# A nanobody against an Actinomycetes anti-sigma factor

The surface that this nanobody covers combines helices, a strand and a loop, with aromatic side chains lying among charged ones. It belongs to an anti-sigma factor from an Actinomycetes bacterium, and the sequence shown may be a single domain of that protein. All structures and binding outcomes here are computed predictions, and none comes from an assay.

Target sequence: MKTSTSASVDLALPLRKEYAQVLRLAVAGIASRLDFNWEQIEDIKLASEEAFLLVMQKKMDKNIHFNFLLRPDRIAVNVVNAHLGSFNMQSYEQKYSFFILTGLMDKVDVVPRNESYFDLKFVKKLY

Starting nanobody: EVQLAESGGGLVEPGGSLRLSCAASGRNFSDLPMGWGRQAPGKQRELVATIWASGYTTYVDSVKGRFTISRDNAKNTVYLQMNSLKPEDTAVYYCNALEKTGRGEVRDSWGQGTQVTVSS

Predicted complex (target, then binder):
């Protein structure tokens, strides 16, 4: 089933390892609303899980909030108000995570809310 | 692919200032995280400043408070304002972009470099 208008889905999960499976299932269902192929859906699932694990390893938040915005030609995944601490691209771990996200998605951006809290945004275009 | 061209390097006295420019060409340049790195003689290249599409910036500790990275998306240009320069800042400075080149493929692109020399 395809949407011709924008739709928004909010998903809040406990930041515990076992809920990564719930995220993967939810992303598969949400992304399937658009005409993505199986590889693209896998990319979105893997990127979302990478973001989940990145926030979980900071051990500052108890829950994670995803917002999925479906547009006719793309899905935007938004990790809302996550405690990520200072970003430092000199850190191998952070650089590696952003390489992964950049390779899987079409856009990756970080928007600060304050010194420690950020929105993490990544977009997959249909074509 | 993105192409990067640096300019603005030169010889400056300690305590002086320089402004480096990086002209960039390529698709969706305003969406890319950009940065500046430097390589001193006999040392490994290090990334010293990064700017994101949102305008968020990060710096290594050795340049915090002295260097400022900025971007002008209308001109596809990234700048590095370097103040209170020290002899330790002497290096070739390179512009940097992280670019997706295909599914699962990422290019860490660097320019040709511009020499900055800080000496009395």
């Amino acid at each position: 089933m395809k949407t011709s208008t924008s739709a928004s889905v909010d998903l809040a999960l406990p930041l515990r390892k076992e809920y990564a499976q719930v995220l993967r299932l939810a992303v598969a269902g949400i992304a399937s609303r658009l005409d993505f192929n199986w590889e693209q859906i896998e990319d979105i699932k893997l990127a979302s899980e990478e973001a989940f694990l990145l926030v979980m390893q900071k051990k500052m938040d108890k829950n994670i909030h995803f917002n999925f915005l479906l547009r006719p030609d793309r899905i935007a995944v938004n990790v809302v108000n996550a405690h990520l601490g200072s970003f430092n691209m000199q850190s191998y771990e952070q650089k590696y995570s952003f390489f992964i996200l950049t390779g899987l998605m079409d856009k990756v951006d970080v928007v600060p809310r304050n010194e420690s809290y950020f929105d993490l945004k990544f977009v997959k275009k249909l074509y | 692919e993105v192409q990067l061209a640096e300019s603005g390097g030169g010889l400056v006295e300690p305590g002086g200032s320089l402004r480096l420019s990086c002209a960039a060409s390529g698709r969706n340049f305003s969406d890319l995280p950009m940065g500046w790195g430097r390589q001193a003689p006999g040392k490994q290249r290090e990334l010293v400043a990064t700017i994101w599409a949102s305008g968020y910036t990060t710096y290594v500790d050795s340049v915090k408070g002295r260097f400022t990275i900025s971007r002008d998306n209308a001109k596809n240009t990234v700048y590095l304002q370097m103040n209170s320069l020290k002899p330790e800042d002497t290096a070739v400075y390179y512009c940097n972009a992280l670019e997706k080149t295909g599914r699962g493929e990422v290019r860490d692109s660097w320019g040709q470099g511009t020499q900055v020399t800080v000496s009395s």

Residues are numbered sequentially along each chain, without an antibody numbering scheme. At the start, the binder's CDR2 loop lies against the target's F87, M89, F98 and the strand around V110. Its CDR3 loop covers the target's F99 and T102 and reaches D43 and K95. Each variant is made from the best design so far and compared with it.

## S54T

The S54T variant is predicted to lose a great deal of binding strength. In CDR2, S54 hydrogen-bonds to the target's D109 through its own backbone, and also to the backbone of the target's V110. With threonine, no reliable bound arrangement emerges. The hydroxyl remains, so the likely difficulty is fitting an extra methyl group so close to the strand. Serine stays.

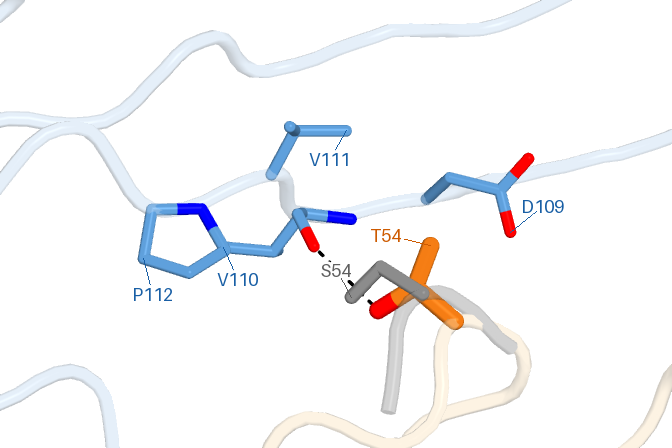
S54T beside the target's D109, V110, V111 and P112, with the old side chain in gray, the new one in orange and target residues in blue. The close-ups each come from a single predicted structure, whose polar contacts are dashed; the text counts only contacts that most of the models share.

## V106T

With V106T, the binder is predicted to bind more strongly than the best design so far. This CDR3 valine rests on the target's helical F99 and T102. Threonine has nearly the same shape and keeps that packing, while adding hydrogen bonds to the backbone of the target's F99 and G103. The gain plausibly comes from placing a hydroxyl where the helix can use it, although contacts also shift around the binder's D31, A53 and K100. The edit is carried forward.

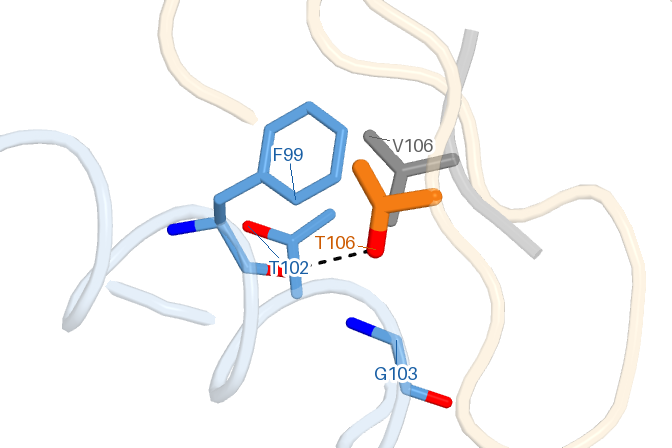
V106T with the target's F99, T102 and G103.

## T106E

Between the best design so far and the T106E variant, the former is the better predicted binder by a wide margin. The model cannot place the variant with confidence. Glutamate is longer than threonine, charged and unable to donate a hydrogen bond from its side chain, so it probably suits neither the close packing nor the target's backbone carbonyls. Threonine is retained.

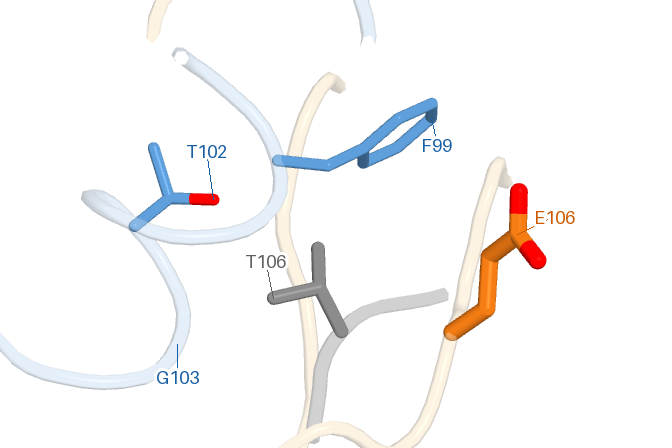
T106E with the target's F99, T102 and G103.

## R103H

It would seem that R103H leaves predicted affinity about where it was. In CDR3, R103 lies against the target's E39 and D43, with a hydrogen bond to the backbone of the first and a salt bridge to the second. Histidine still rests on both and hydrogen-bonds to D43. A polar contact can apparently stand in for the salt bridge, but with no clear gain, arginine stays.

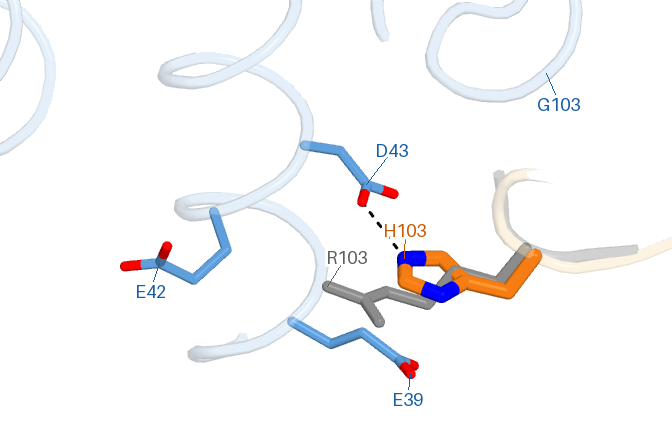
R103H with the target's E39, E42, D43 and G103.

## P33T and R103N

Together, P33T and R103N are expected to weaken the complex. At position 33, in CDR1, proline and threonine both only graze the target's V108. Asparagine at 103 makes no lasting contact with the target, and the backbone hydrogen bond from the binder's G104 to the target's G103 also goes. Withdrawal from the acidic patch is a plausible cause, but the two edits cannot be separated here. Neither is kept.

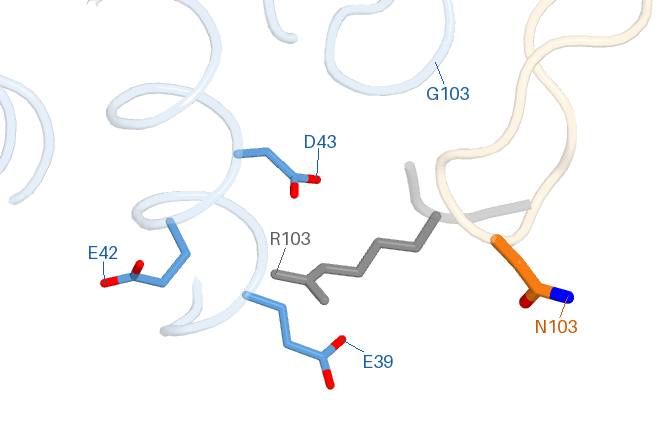
R103N with the target's E39, E42, D43 and G103.

## R103H and D108Y

If R103H and D108Y are both engineered into the binder, the target is predicted to find it a looser partner. Histidine makes the same contacts as it does alone. Tyrosine at 108, in CDR3, lies against the target's F99 but gives up the aspartate's salt bridge with the target's K95. Since R103H alone changes little, D108Y is the likelier cause, suggesting that aromatic packing does not repay the lost charge pair. Both edits are dropped.

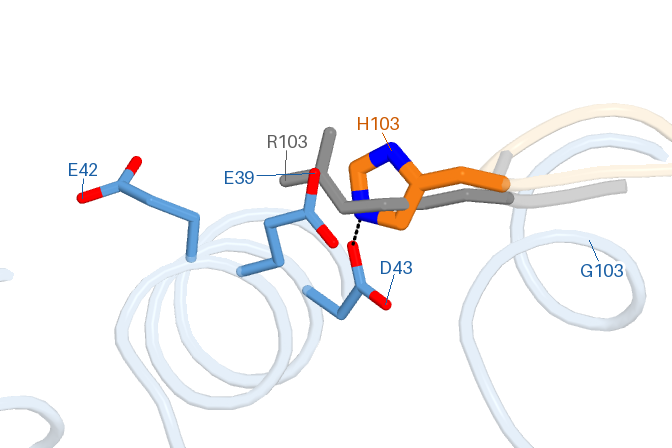
R103H, from the variant that also carries D108Y, with the target's E39, E42, D43 and G103.

## R107Y

The modelled interaction of the R107Y variant is weaker than that of the best design so far. Arginine and tyrosine at this CDR3 position both merely brush the target's F99. Elsewhere, the binder's R103 stops packing on the target's D43, and its T58 meets the target's F87. These small shifts do not clearly explain the loss. Arginine remains.

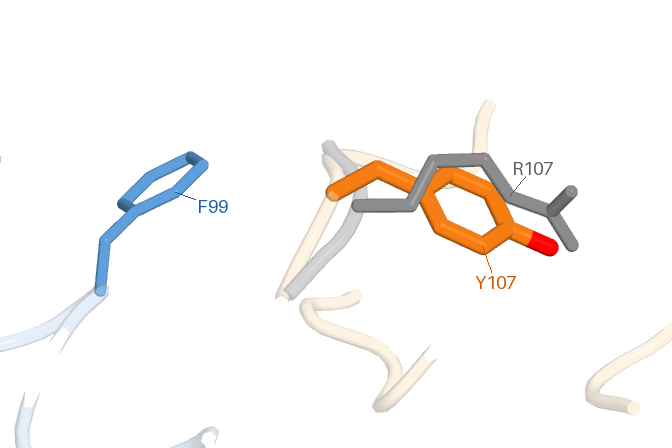
R107Y near the target's F99.

## R103S

The R103S binder is computed to bind more weakly than the best design so far. Serine, like asparagine, holds no steady contact with the target's E39 or D43, and this time there is no second edit. Taken with histidine, the result suggests that position 103 needs a polar side chain long enough to reach the acidic helix. The edit is discarded.

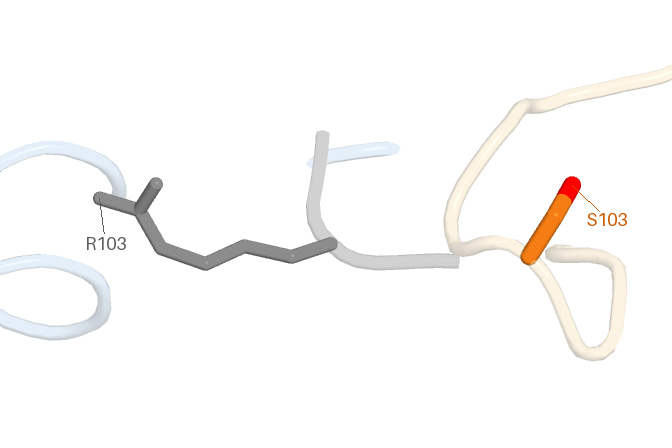
R103S, with the old binder laid onto the new pose and no target residue close enough to be drawn.

## S54K

Of the best design so far and the S54K variant, the variant is much the poorer predicted binder. Serine now makes a further hydrogen bond to the target's D109, alongside its earlier bonds to D109 and V110. Lysine might seem a natural partner for that aspartate, yet it yields no dependable model of the complex. As with threonine, lack of room is a reasonable inference, and serine stays.

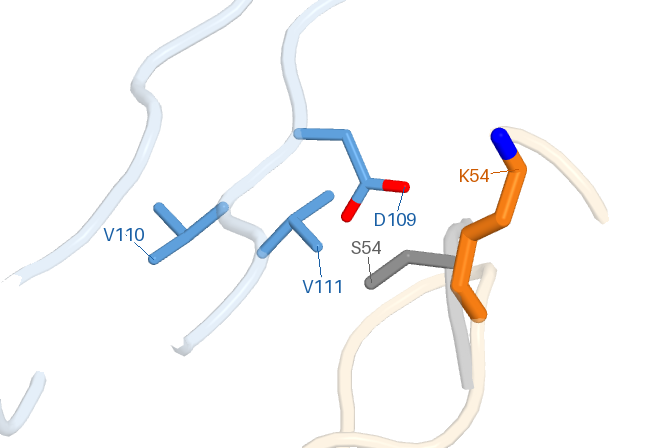
S54K with the target's D109, V110 and V111.

## R107I

R107I appears to leave computed affinity roughly unchanged. Isoleucine, like arginine, scarcely meets the target's F99, and the binder's A53 loses its packing on the target's D109 without evident cost. Position 107 evidently does not require a positive charge, though the contacts do not show why isoleucine is tolerated and tyrosine less so. The edit is not adopted.

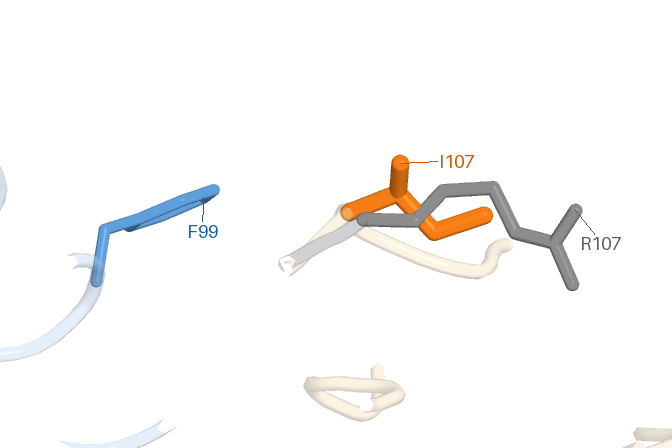
R107I near the target's F99.

## G104L

G104L is expected to leave the complex about as stable as before. The backbone hydrogen bond from this CDR3 position to the target's G103 survives, and the new leucine packs against the target's own L104. Contacts rearrange around the binder's K100, while D31 and A53 lose some of theirs. There seems to be room for a side chain here, but leucine brings no net benefit, so glycine stays.

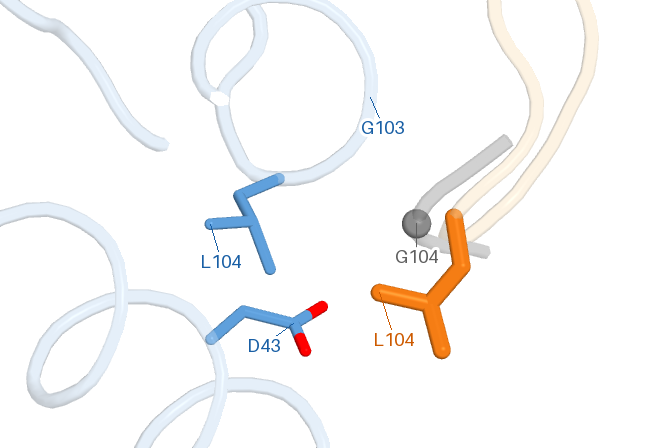
The binder's G104L with the target's D43, G103 and L104.

## W52F

With W52F built into the binder, the target is predicted to find it a tighter partner. The CDR2 tryptophan sits against the target's M89, F98, D109 and V110. Phenylalanine keeps the hydrophobic partners, leaves D109 and picks up the target's F87. The binder's P33, Y56 and T58 gain contacts with the target's F98, F87 and N88 respectively, while D31 and A53 loosen from the strand. The smaller ring may let CDR2 settle toward the target's loop. The edit is carried forward.

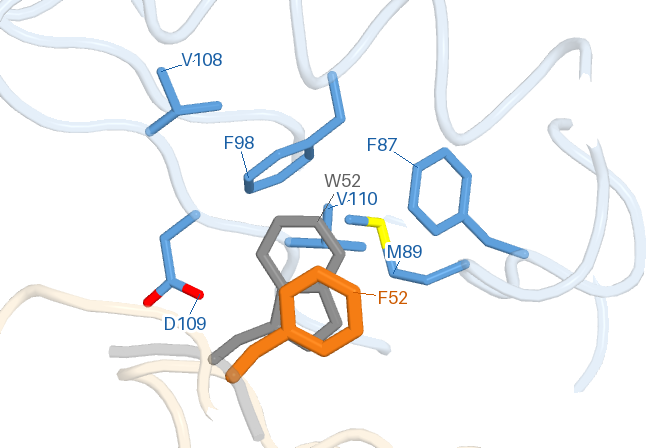
W52F with the target's F87, M89, F98, V108, D109 and V110.

## T58L

The T58L variant loses predicted strength against the best design so far. In CDR2, T58 packs on the target's N88 and hydrogen-bonds to its Q90. Leucine exchanges these for contact with the target's F87, and the binder's Y56 loses its hydrogen bond to the backbone of that residue. This polar stretch of the loop seems better served by a hydroxyl than by more hydrocarbon. Threonine is retained.

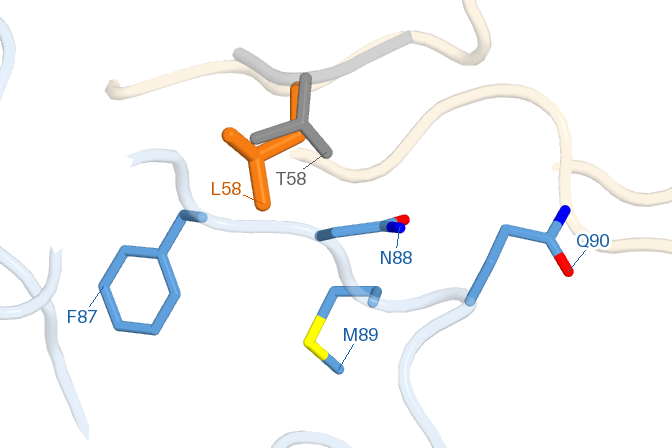
T58L with the target's F87, N88, M89 and Q90.

## Y56L and G104Q

Carrying Y56L and G104Q, the binder is predicted to bind more strongly than the best design so far. In CDR2, leucine trades the tyrosine's hydrogen bond to the target's F87 backbone for packing on that residue, and still covers the target's V110, P112 and F118. Glutamine at 104 keeps the backbone bond to the target's G103, rests on its L104 and adds a hydrogen bond to its D43, which leucine at 104 does not make. The binder's T50 and Y59 also gain hydrogen bonds to the target's Q90. Either edit could account for the improvement, and both are carried forward.

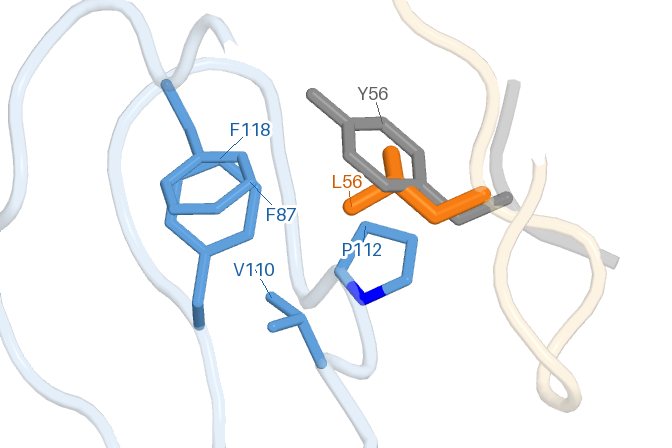
Y56L with the target's F87, V110, P112 and F118.

## Y59H

Compared with the Y59H variant, the best design so far is by far the better predicted binder. Y59, in CDR2, hydrogen-bonds through its backbone to the target's Q90. Histidine hardly reaches Q90, and the binder's T50 and T58 lose their bonds to it too, although V60 gains packing there. Since histidine has the same backbone, the effect is probably indirect, with tyrosine holding this segment in position. Tyrosine stays.

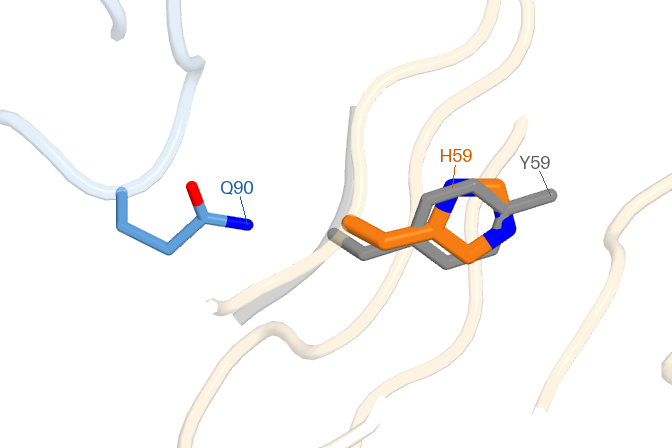
Y59H near the target's Q90.

## D108S

D108S appears to leave predicted affinity far lower. Aspartate forms a salt bridge with the target's K95 and packs on its F99, whereas serine loses the bridge and only skims the ring. The binder's L98 and K100 also lose packing on the target's K95 and M105. Both replacements tried at 108 remove the charge pair, which supports its role as an anchor for CDR3. Aspartate is retained.

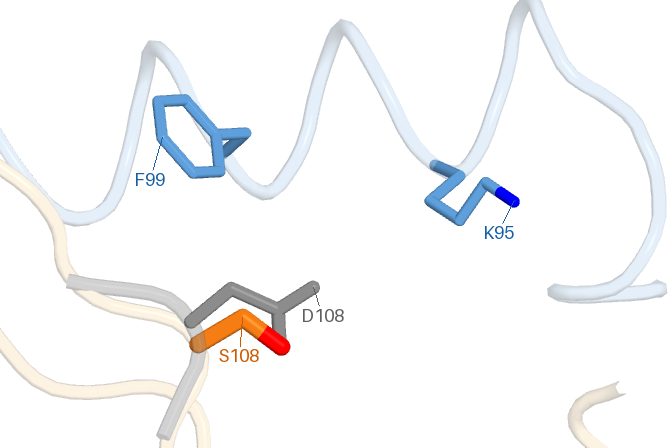
D108S with the target's K95 and F99.

## P33I

P33I is expected to strengthen the complex. Proline at this CDR1 position only grazes the target's V108, while isoleucine reaches the target's F98 and packs against it. The added hydrophobic contact apparently outweighs the loss of a salt bridge between the binder's D31 and the target's K107. The edit is kept.

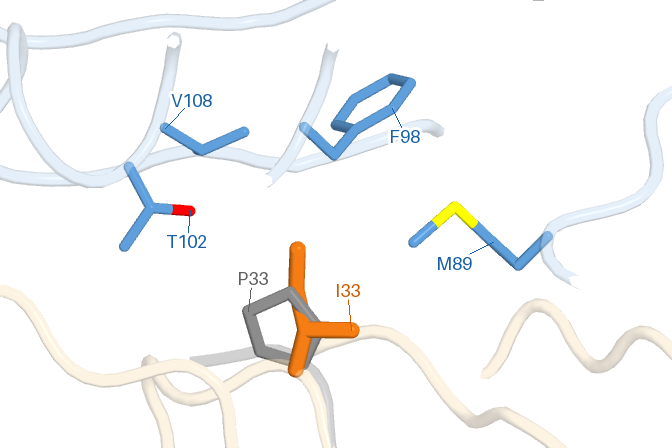
P33I with the target's M89, F98, T102 and V108.

## The final design

The best design overall carries P33I, W52F, Y56L, G104Q and V106T. It is predicted to bind far more strongly than the starting nanobody, and its interface is modelled with confidence.

Final nanobody: EVQLAESGGGLVEPGGSLRLSCAASGRNFSDLIMGWGRQAPGKQRELVATIFASGLTTYVDSVKGRFTISRDNAKNTVYLQMNSLKPEDTAVYYCNALEKTGRQETRDSWGQGTQVTVSS

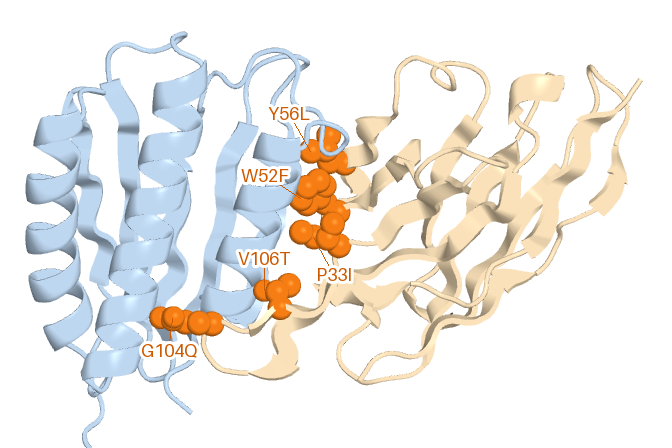
The whole final complex, with the target in pale blue, the binder in pale orange and the side chains that differ from the start as orange spheres.

## What this target wants from a binder

The predictions favor hydrophobic side chains of moderate size over the target's F87, M89, F98 and V110. Phenylalanine at binder position 52 and isoleucine at 33 each help on their own, while leucine at 56 is supported only together with glutamine at 104.

Around this core, they favor closely fitted hydrogen bonds. The binder's S54 meets the target's strand at D109 and V110, its T106 meets the helix backbone at F99 and G103, and its T58 and Y59 hold the target's Q90. At the charged sites, they favor aspartate at binder position 108 opposite the target's K95, and arginine or histidine at 103 opposite the target's E39 and D43.

The changes to avoid, on these predictions, are a larger side chain at 54, glutamate at 106, histidine at 59 and loss of the acid at 108. Smaller penalties attend leucine at 58, tyrosine at 107 and a side chain at 103 too short to reach the acidic helix.